# Substitutions in a minibinder for a HicB-like antitoxin

The target is the HicB-like antitoxin of toxin-antitoxin system domain-containing protein from Chloroflexota.

Target sequence: MDFAKILQSKLEADGSMRHILLYTDEDGAWCASVPSLPGCHSQGATREETLVNIKEAIALYVEALKEDGVPVPDEPEIMVLEQV

Starting binder sequence: SEEKLRLYVELRGQILQQGARELRNIRQSAERRARQAGGGGELRQIEADAELQISQALSVVRRRLREARELVLQ

Here is the predicted structure of the unmutated complex.
């Protein structure tokens, strides 16, 4: 069974590839955030689970923006992590 | 107003987190059932159940977003 395909068929696809920040919190749980979609984040016990969870979260986030009539942000071609 | 928009964005975040949690639960339940399935008929039933559960979860998210907009923004 392909859960992602079922979910995608129920939602209008964004079509964009998204950059994701993956990191662990103080408790060792995996977290993901999407810099181009402020407030879109997810968690999981493993990196692989977290990637599945964030894909589902992105789909819902994009659906909500469309329901609100807000443009979905474009994904920048290049992102750079800088230390300041 | 700026205050009402800020409140709505916060409520939207909560609604989306709850929806994502429900989708995760549906997926994990379907995966557990699929691992225990004895044949293709059972797998098709598991998939049909998941499809219905996904549709129901999305309907709840859409309804709650609409209700939040009406309560806070309008």
């Amino acid at each position: 069974m392909d859960f992602a395909k079922i979910l995608q068929s129920k939602l209008e696809a964004d079509g964009s590839m998204r950059h994701i920040l993956l990191y662990t919190d103080e408790d060792g749980a995996w977290c993901a955030s999407v810099p181009s979609l402020p407030g879109c984040h997810s968690q999981g016990a493993t990196r692989e689970e977290t990637l599945v969870n964030i894909k589902e979260a992105i789909a819902l986030y994009v659906e909500a923006l469309k329901e609100d009539g807000v443009p979905v942000p474009d994904e920048p071609e290049i992102m750079v992590l800088e230390q300041v | 107003s700026e205050e009402k928009l800020r409140l709505y964005v916060e409520l939207r975040g909560q609604i989306l987190q709850q929806g994502a949690r429900e989708l995760r639960n549906i997926r994990q339940s379907a995966e557990r059932r699929a691992r225990q399935a004895g044949g293709g008929g059972e797998l098709r039933q598991i998939e049909a159940d998941a499809e219905l559960q996904i549709s129901q979860a999305l309907s709840v998210v859409r309804r709650r977003l609409r209700e939040a907009r009406e309560l806070v923004l309008q």

All structures and binding effects described here are computed predictions rather than measurements.

## Along the binder's two helices

Q: Please excuse the basic question, but what does L16A do to predicted affinity for the target?

A: It raises it, making this variant the running best. On helix 1, L16 rests against target L60, Y61 and A64, whereas alanine reaches only L60. On helix 2, binder L58 and V61 gain contact with target L60, and binder L65 with target E67, while L58 leaves target L7 and R62 loses a hydrogen bond to the target K10 backbone. The smaller side chain may let the helices settle more favorably.

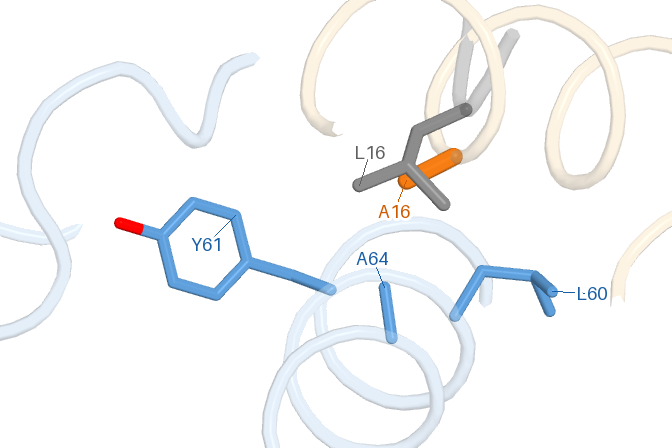
L16A is shown with the old side chain in gray, the new one in orange, and target L60, Y61 and A64 in blue. Throughout, dashed lines are the polar contacts of just the one model drawn; the text counts only contacts that most of the models share.

Q: In terms of modelled binding, is I54L an improvement or a regression over the running best?

A: A regression, so I54 stays. Both isomers contact target F3, I6, L7 and K10 from helix 2, and binder R66 even gains a salt bridge to target E67. The contacts do not explain the loss.

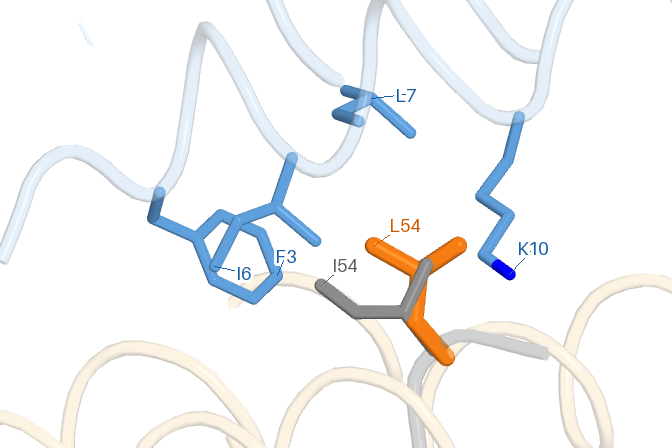
I54L is shown with target F3, I6, L7 and K10.

Q: I'd be very thankful if you could tell me whether E47D loses or gains predicted affinity.

A: It loses a great deal and is dropped. E47, on helix 2, lies against target M1 and I6, but the aspartate variant has no reliable placement. The charge is unchanged, so reach may be what matters.

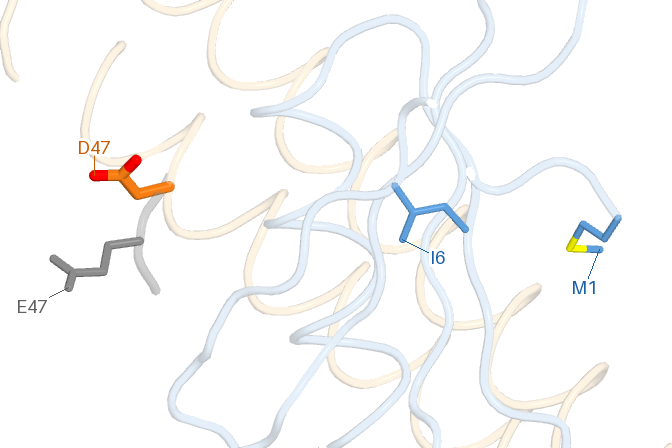
E47D appears beside target M1 and I6.

Q: What does R12I do to expected affinity?

A: It reduces it sharply, so R12 stays. This helix 1 arginine contacts target A64 and forms a salt bridge with target D68. Isoleucine cannot pair with that charge, which may be why the complex becomes uncertain.

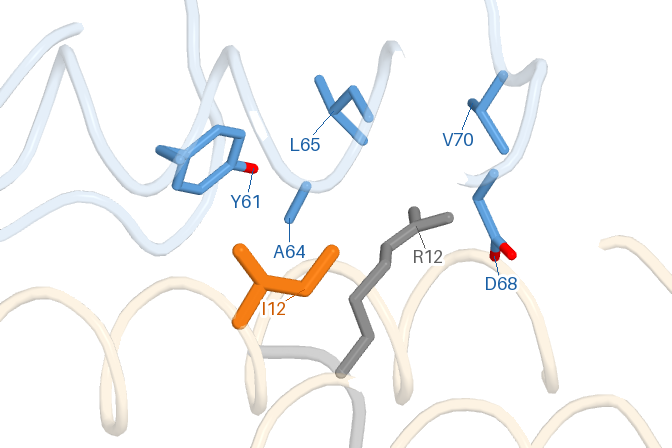
R12I is shown with target Y61, A64, L65, D68 and V70.

## Arginines and alanines facing the target

Q: Is R62V an improvement or a regression in predicted binding?

A: A large regression, and it is discarded. From helix 2, R62 forms a salt bridge with target E63 and leans on target E67. Short, uncharged valine seems ill suited to this acidic patch, and no dependable binding mode emerges.

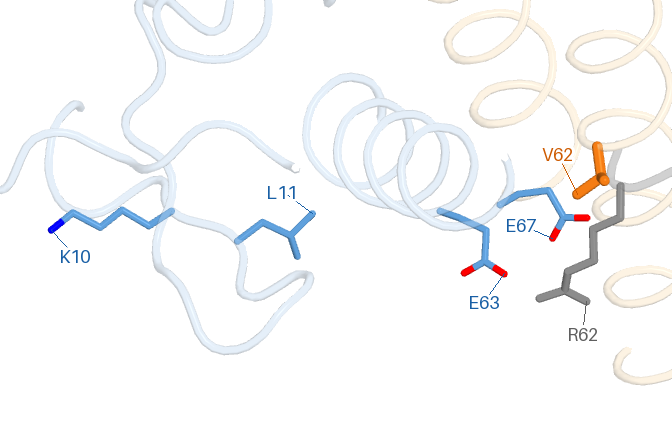
R62V appears with target K10, L11, E63 and E67.

Q: Could you tell me whether R27K loses or gains computed affinity?

A: It loses heavily, so R27 remains. This helix 1 residue contacts target F3 and V52, hydrogen bonds to target N53 and forms a salt bridge with target E56. With lysine, the binder's position is in doubt. Charge alone appears insufficient, perhaps because arginine's broad guanidinium group can serve several partners at once.

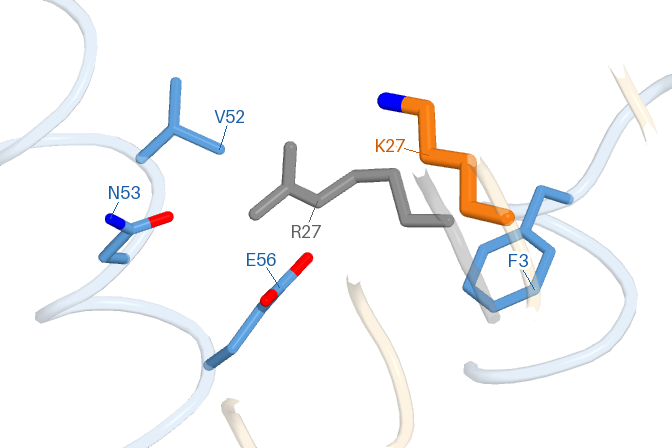
R27K is shown among target F3, V52, N53 and E56.

Q: What does A50N do to predicted affinity?

A: It reduces it greatly and is set aside. A50, on helix 2, only grazes target M1, and the variant cannot be placed with confidence. So faint a contact explains little, though a larger polar group may not fit here.

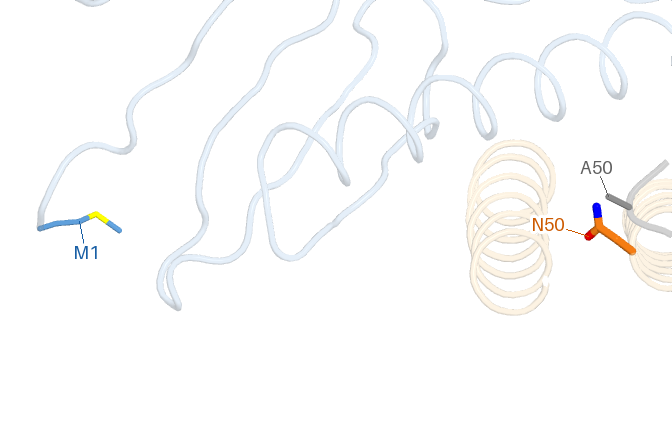
A50N appears beside target M1.

Q: For modelled binding, is R62L an improvement or a regression?

A: A large regression, with no trustworthy complex, so R62 stays. Leucine is longer than valine but equally unable to pair with target E63. Together, these variants suggest that hydrophobic bulk cannot replace the charge.

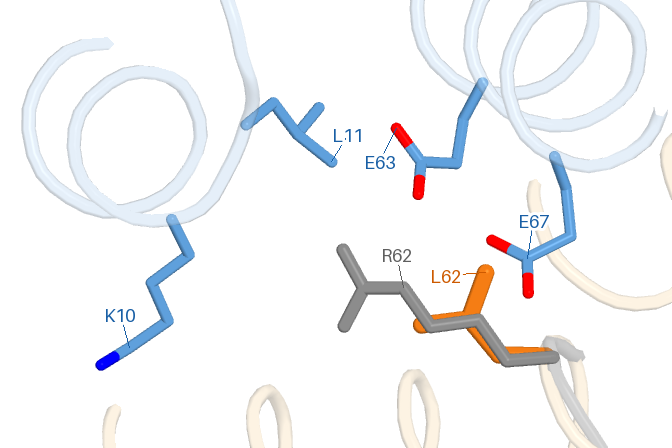
R62L is overlaid on the earlier design's pose, with target K10, L11, E63 and E67.

Q: Does A20L lose or gain expected affinity relative to the running best?

A: It loses a great deal and is dropped. A20, on helix 1, sits against target A57, and leucine leaves the binding mode unresolved. Facing alanines allow helices to approach closely, so extra bulk probably crowds them.

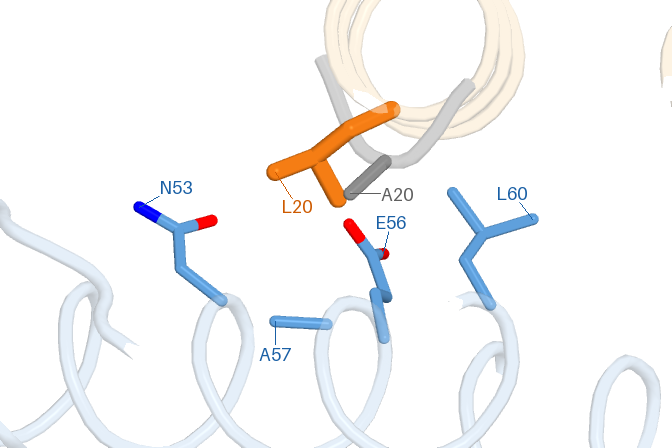
A20L is shown with target N53, E56, A57 and L60.

## The target's N-terminal helix and P38 loop

Q: What does E51W do to predicted affinity?

A: It reduces it sharply, so E51 remains. Both side chains contact target I6 and K10 from helix 2, but tryptophan gives up the K10 salt bridge, a likely cause of the loss. Binder I54 also leaves target L7, while binder R12 gains target L65.

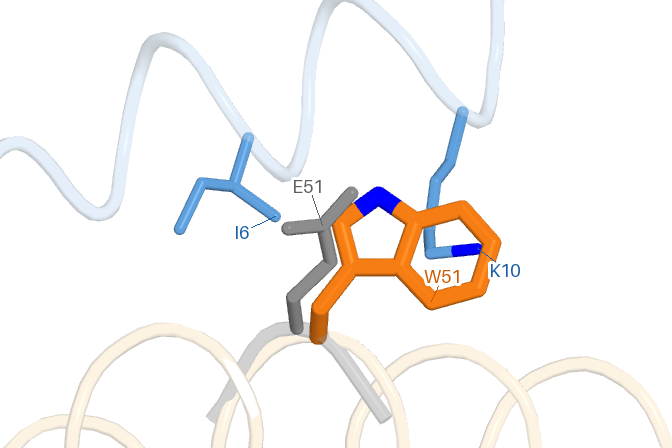
E51W appears with target I6 and K10.

Q: In computed binding, is G13N an improvement or a regression?

A: An improvement, and it joins L16A in the running best. G13, on helix 1, has no steady target contact, while asparagine just brushes target P38, G39 and Y61. Binder I54 loses contact with target L7. These changes hardly explain the gain, though replacing flexible glycine may steady the helix.

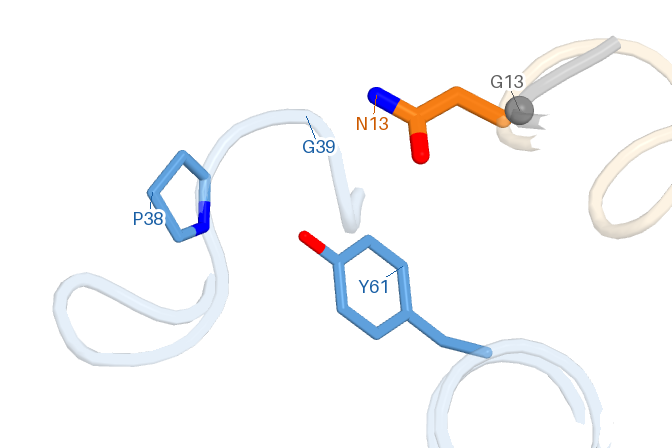
G13N is shown near target P38, G39 and Y61.

Q: I'd be thankful to know whether L23I loses or gains predicted affinity.

A: It loses heavily and is discarded. L23, on helix 1, nestles among target F3, L7 and L60, whereas the variant finds no convincing placement. Isoleucine branches nearer the backbone and may fit this hydrophobic patch poorly.

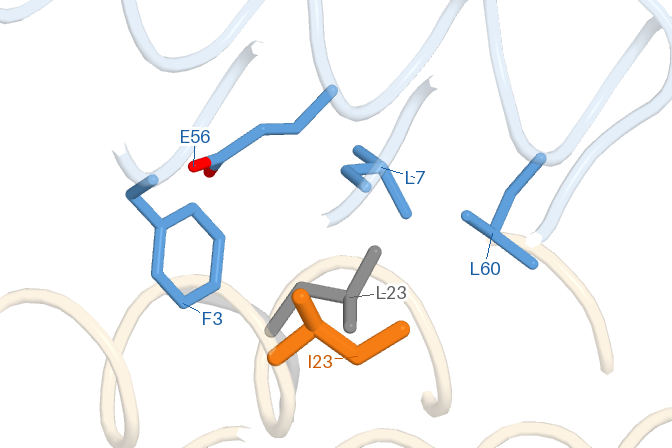
L23I is overlaid on the earlier design's pose, with target F3, L7, E56 and L60.

Q: What does S55D do to modelled affinity?

A: It leaves it about the same, and the running best is unchanged. On helix 2, serine's hydrogen bond to target K10 becomes a salt bridge with added packing. One polar partner seems about as good as the other.

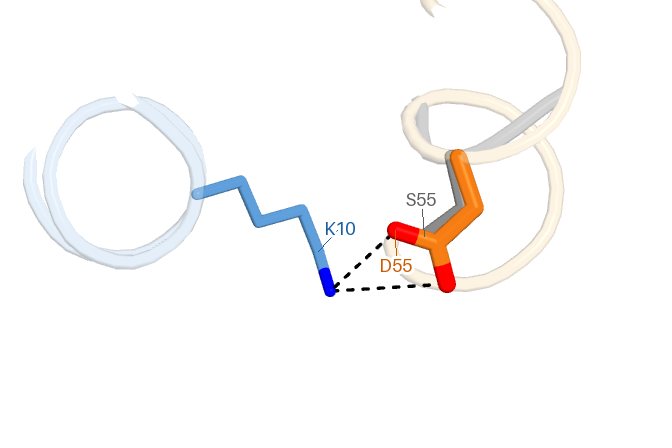
S55D appears beside target K10.

## Polar and hydrophobic contacts across both helices

Q: In predicted binding, is R24Q+S55D+L65I an improvement or a regression?

A: An improvement, and all three substitutions enter the running best. On helix 1, R24 only skims target Q43, E49, N53 and E56, while glutamine settles against N53. Binder D55 again replaces a hydrogen bond to target K10 with a salt bridge. On helix 2, I65 keeps leucine's contacts with target A64 and E67 and adds D68. Binder R12 gains packing against target L65 and D68, and binder R66 against target E67. Closer packing may help, but no single substitution can take the credit, and S55D alone makes little difference.

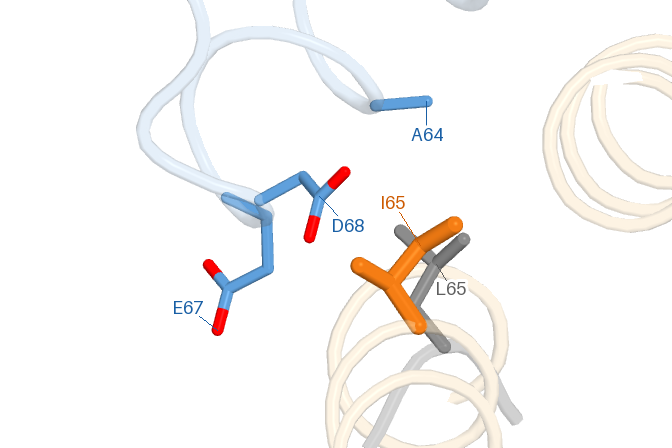
L65I is shown with target A64, E67 and D68.

Q: Does I26V lose or gain expected affinity?

A: Neither to any clear extent, so I26 stays. Both residues contact target F3 from helix 1, suggesting that isoleucine's extra carbon is dispensable.

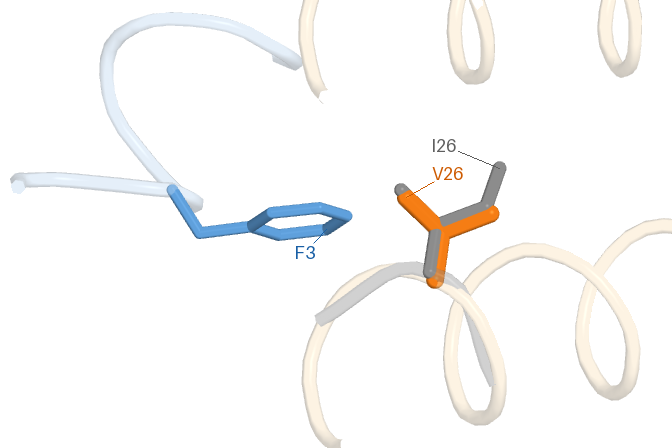
I26V appears beside target F3.

Q: What does R12W do to predicted affinity?

A: It reduces it greatly and is dropped. Tryptophan keeps target A64 and L65 and adds Y61, but loses the packing and salt bridge with target D68. Binder L23 also leaves target F3, and binder L58 leaves target K10 and L60. As with R12I, hydrophobic surface seems a poor trade for the charge pair.

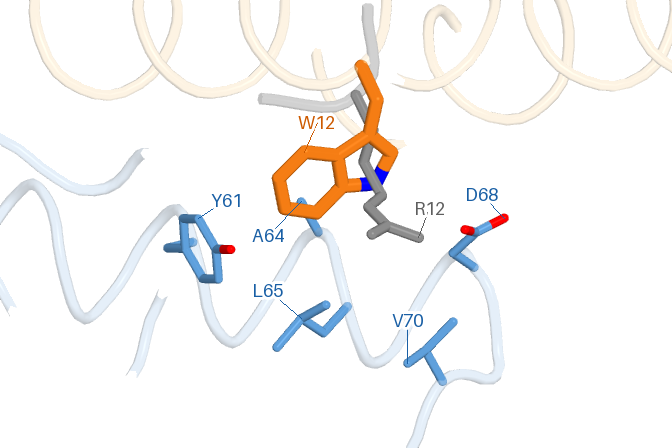
R12W is shown with target Y61, A64, L65, D68 and V70.

Q: Is D55I an improvement or a regression in modelled binding?

A: A large regression, with no reliable bound arrangement, so D55 stays. Aspartate and serine both offer target K10 an oxygen to bond with. Isoleucine offers none, which may explain the loss.

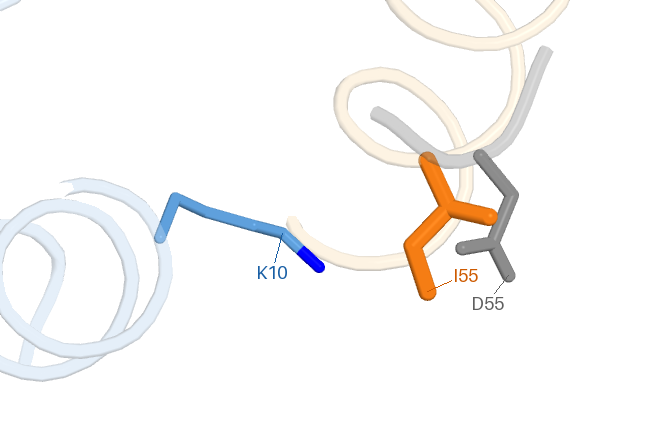
D55I appears beside target K10.

## The whole interface

The best design overall carries G13N+L16A+R24Q+S55D+L65I. It is predicted to bind far better than the starting binder, and its interface is modelled with confidence.

Final binder sequence: SEEKLRLYVELRNQIAQQGARELQNIRQSAERRARQAGGGGELRQIEADAELQIDQALSVVRRRIREARELVLQ

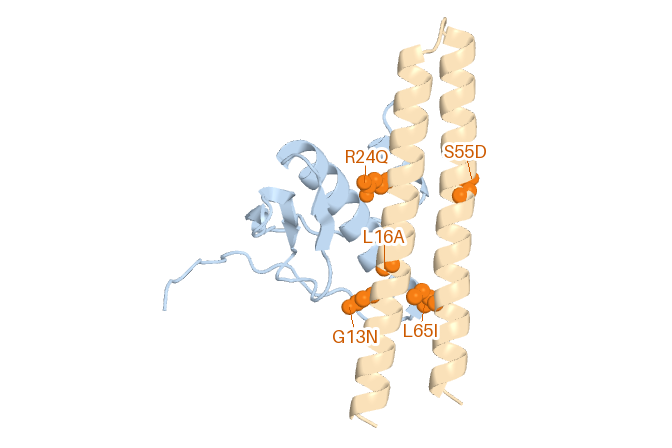
The final complex shows the target in pale blue and the binder in pale orange, with side chains that differ from the start as orange spheres.

The predictions favor a closely fitted hydrophobic center, with binder L23, I26, I54 and L58 covering target F3, I6, L7, L11 and L60. Leucine is preferred at binder position 23 and isoleucine at 54, while 26 also accepts valine. Alanine does better than the larger residues tried at 16, 20 and 50, and asparagine does better than glycine at 13.

Around that center, they favor complementary charges: binder R12, R27 and R62 facing target D68, E56 and E63, respectively, and binder E51, with serine or aspartate at 55, facing target K10. Binder Q24 and I65 are supported only in combination with D55. The changes to avoid are replacing these charge partners with hydrophobic residues and assuming that similar side chains are interchangeable, since R27K, E47D and L23I all carry large predicted losses.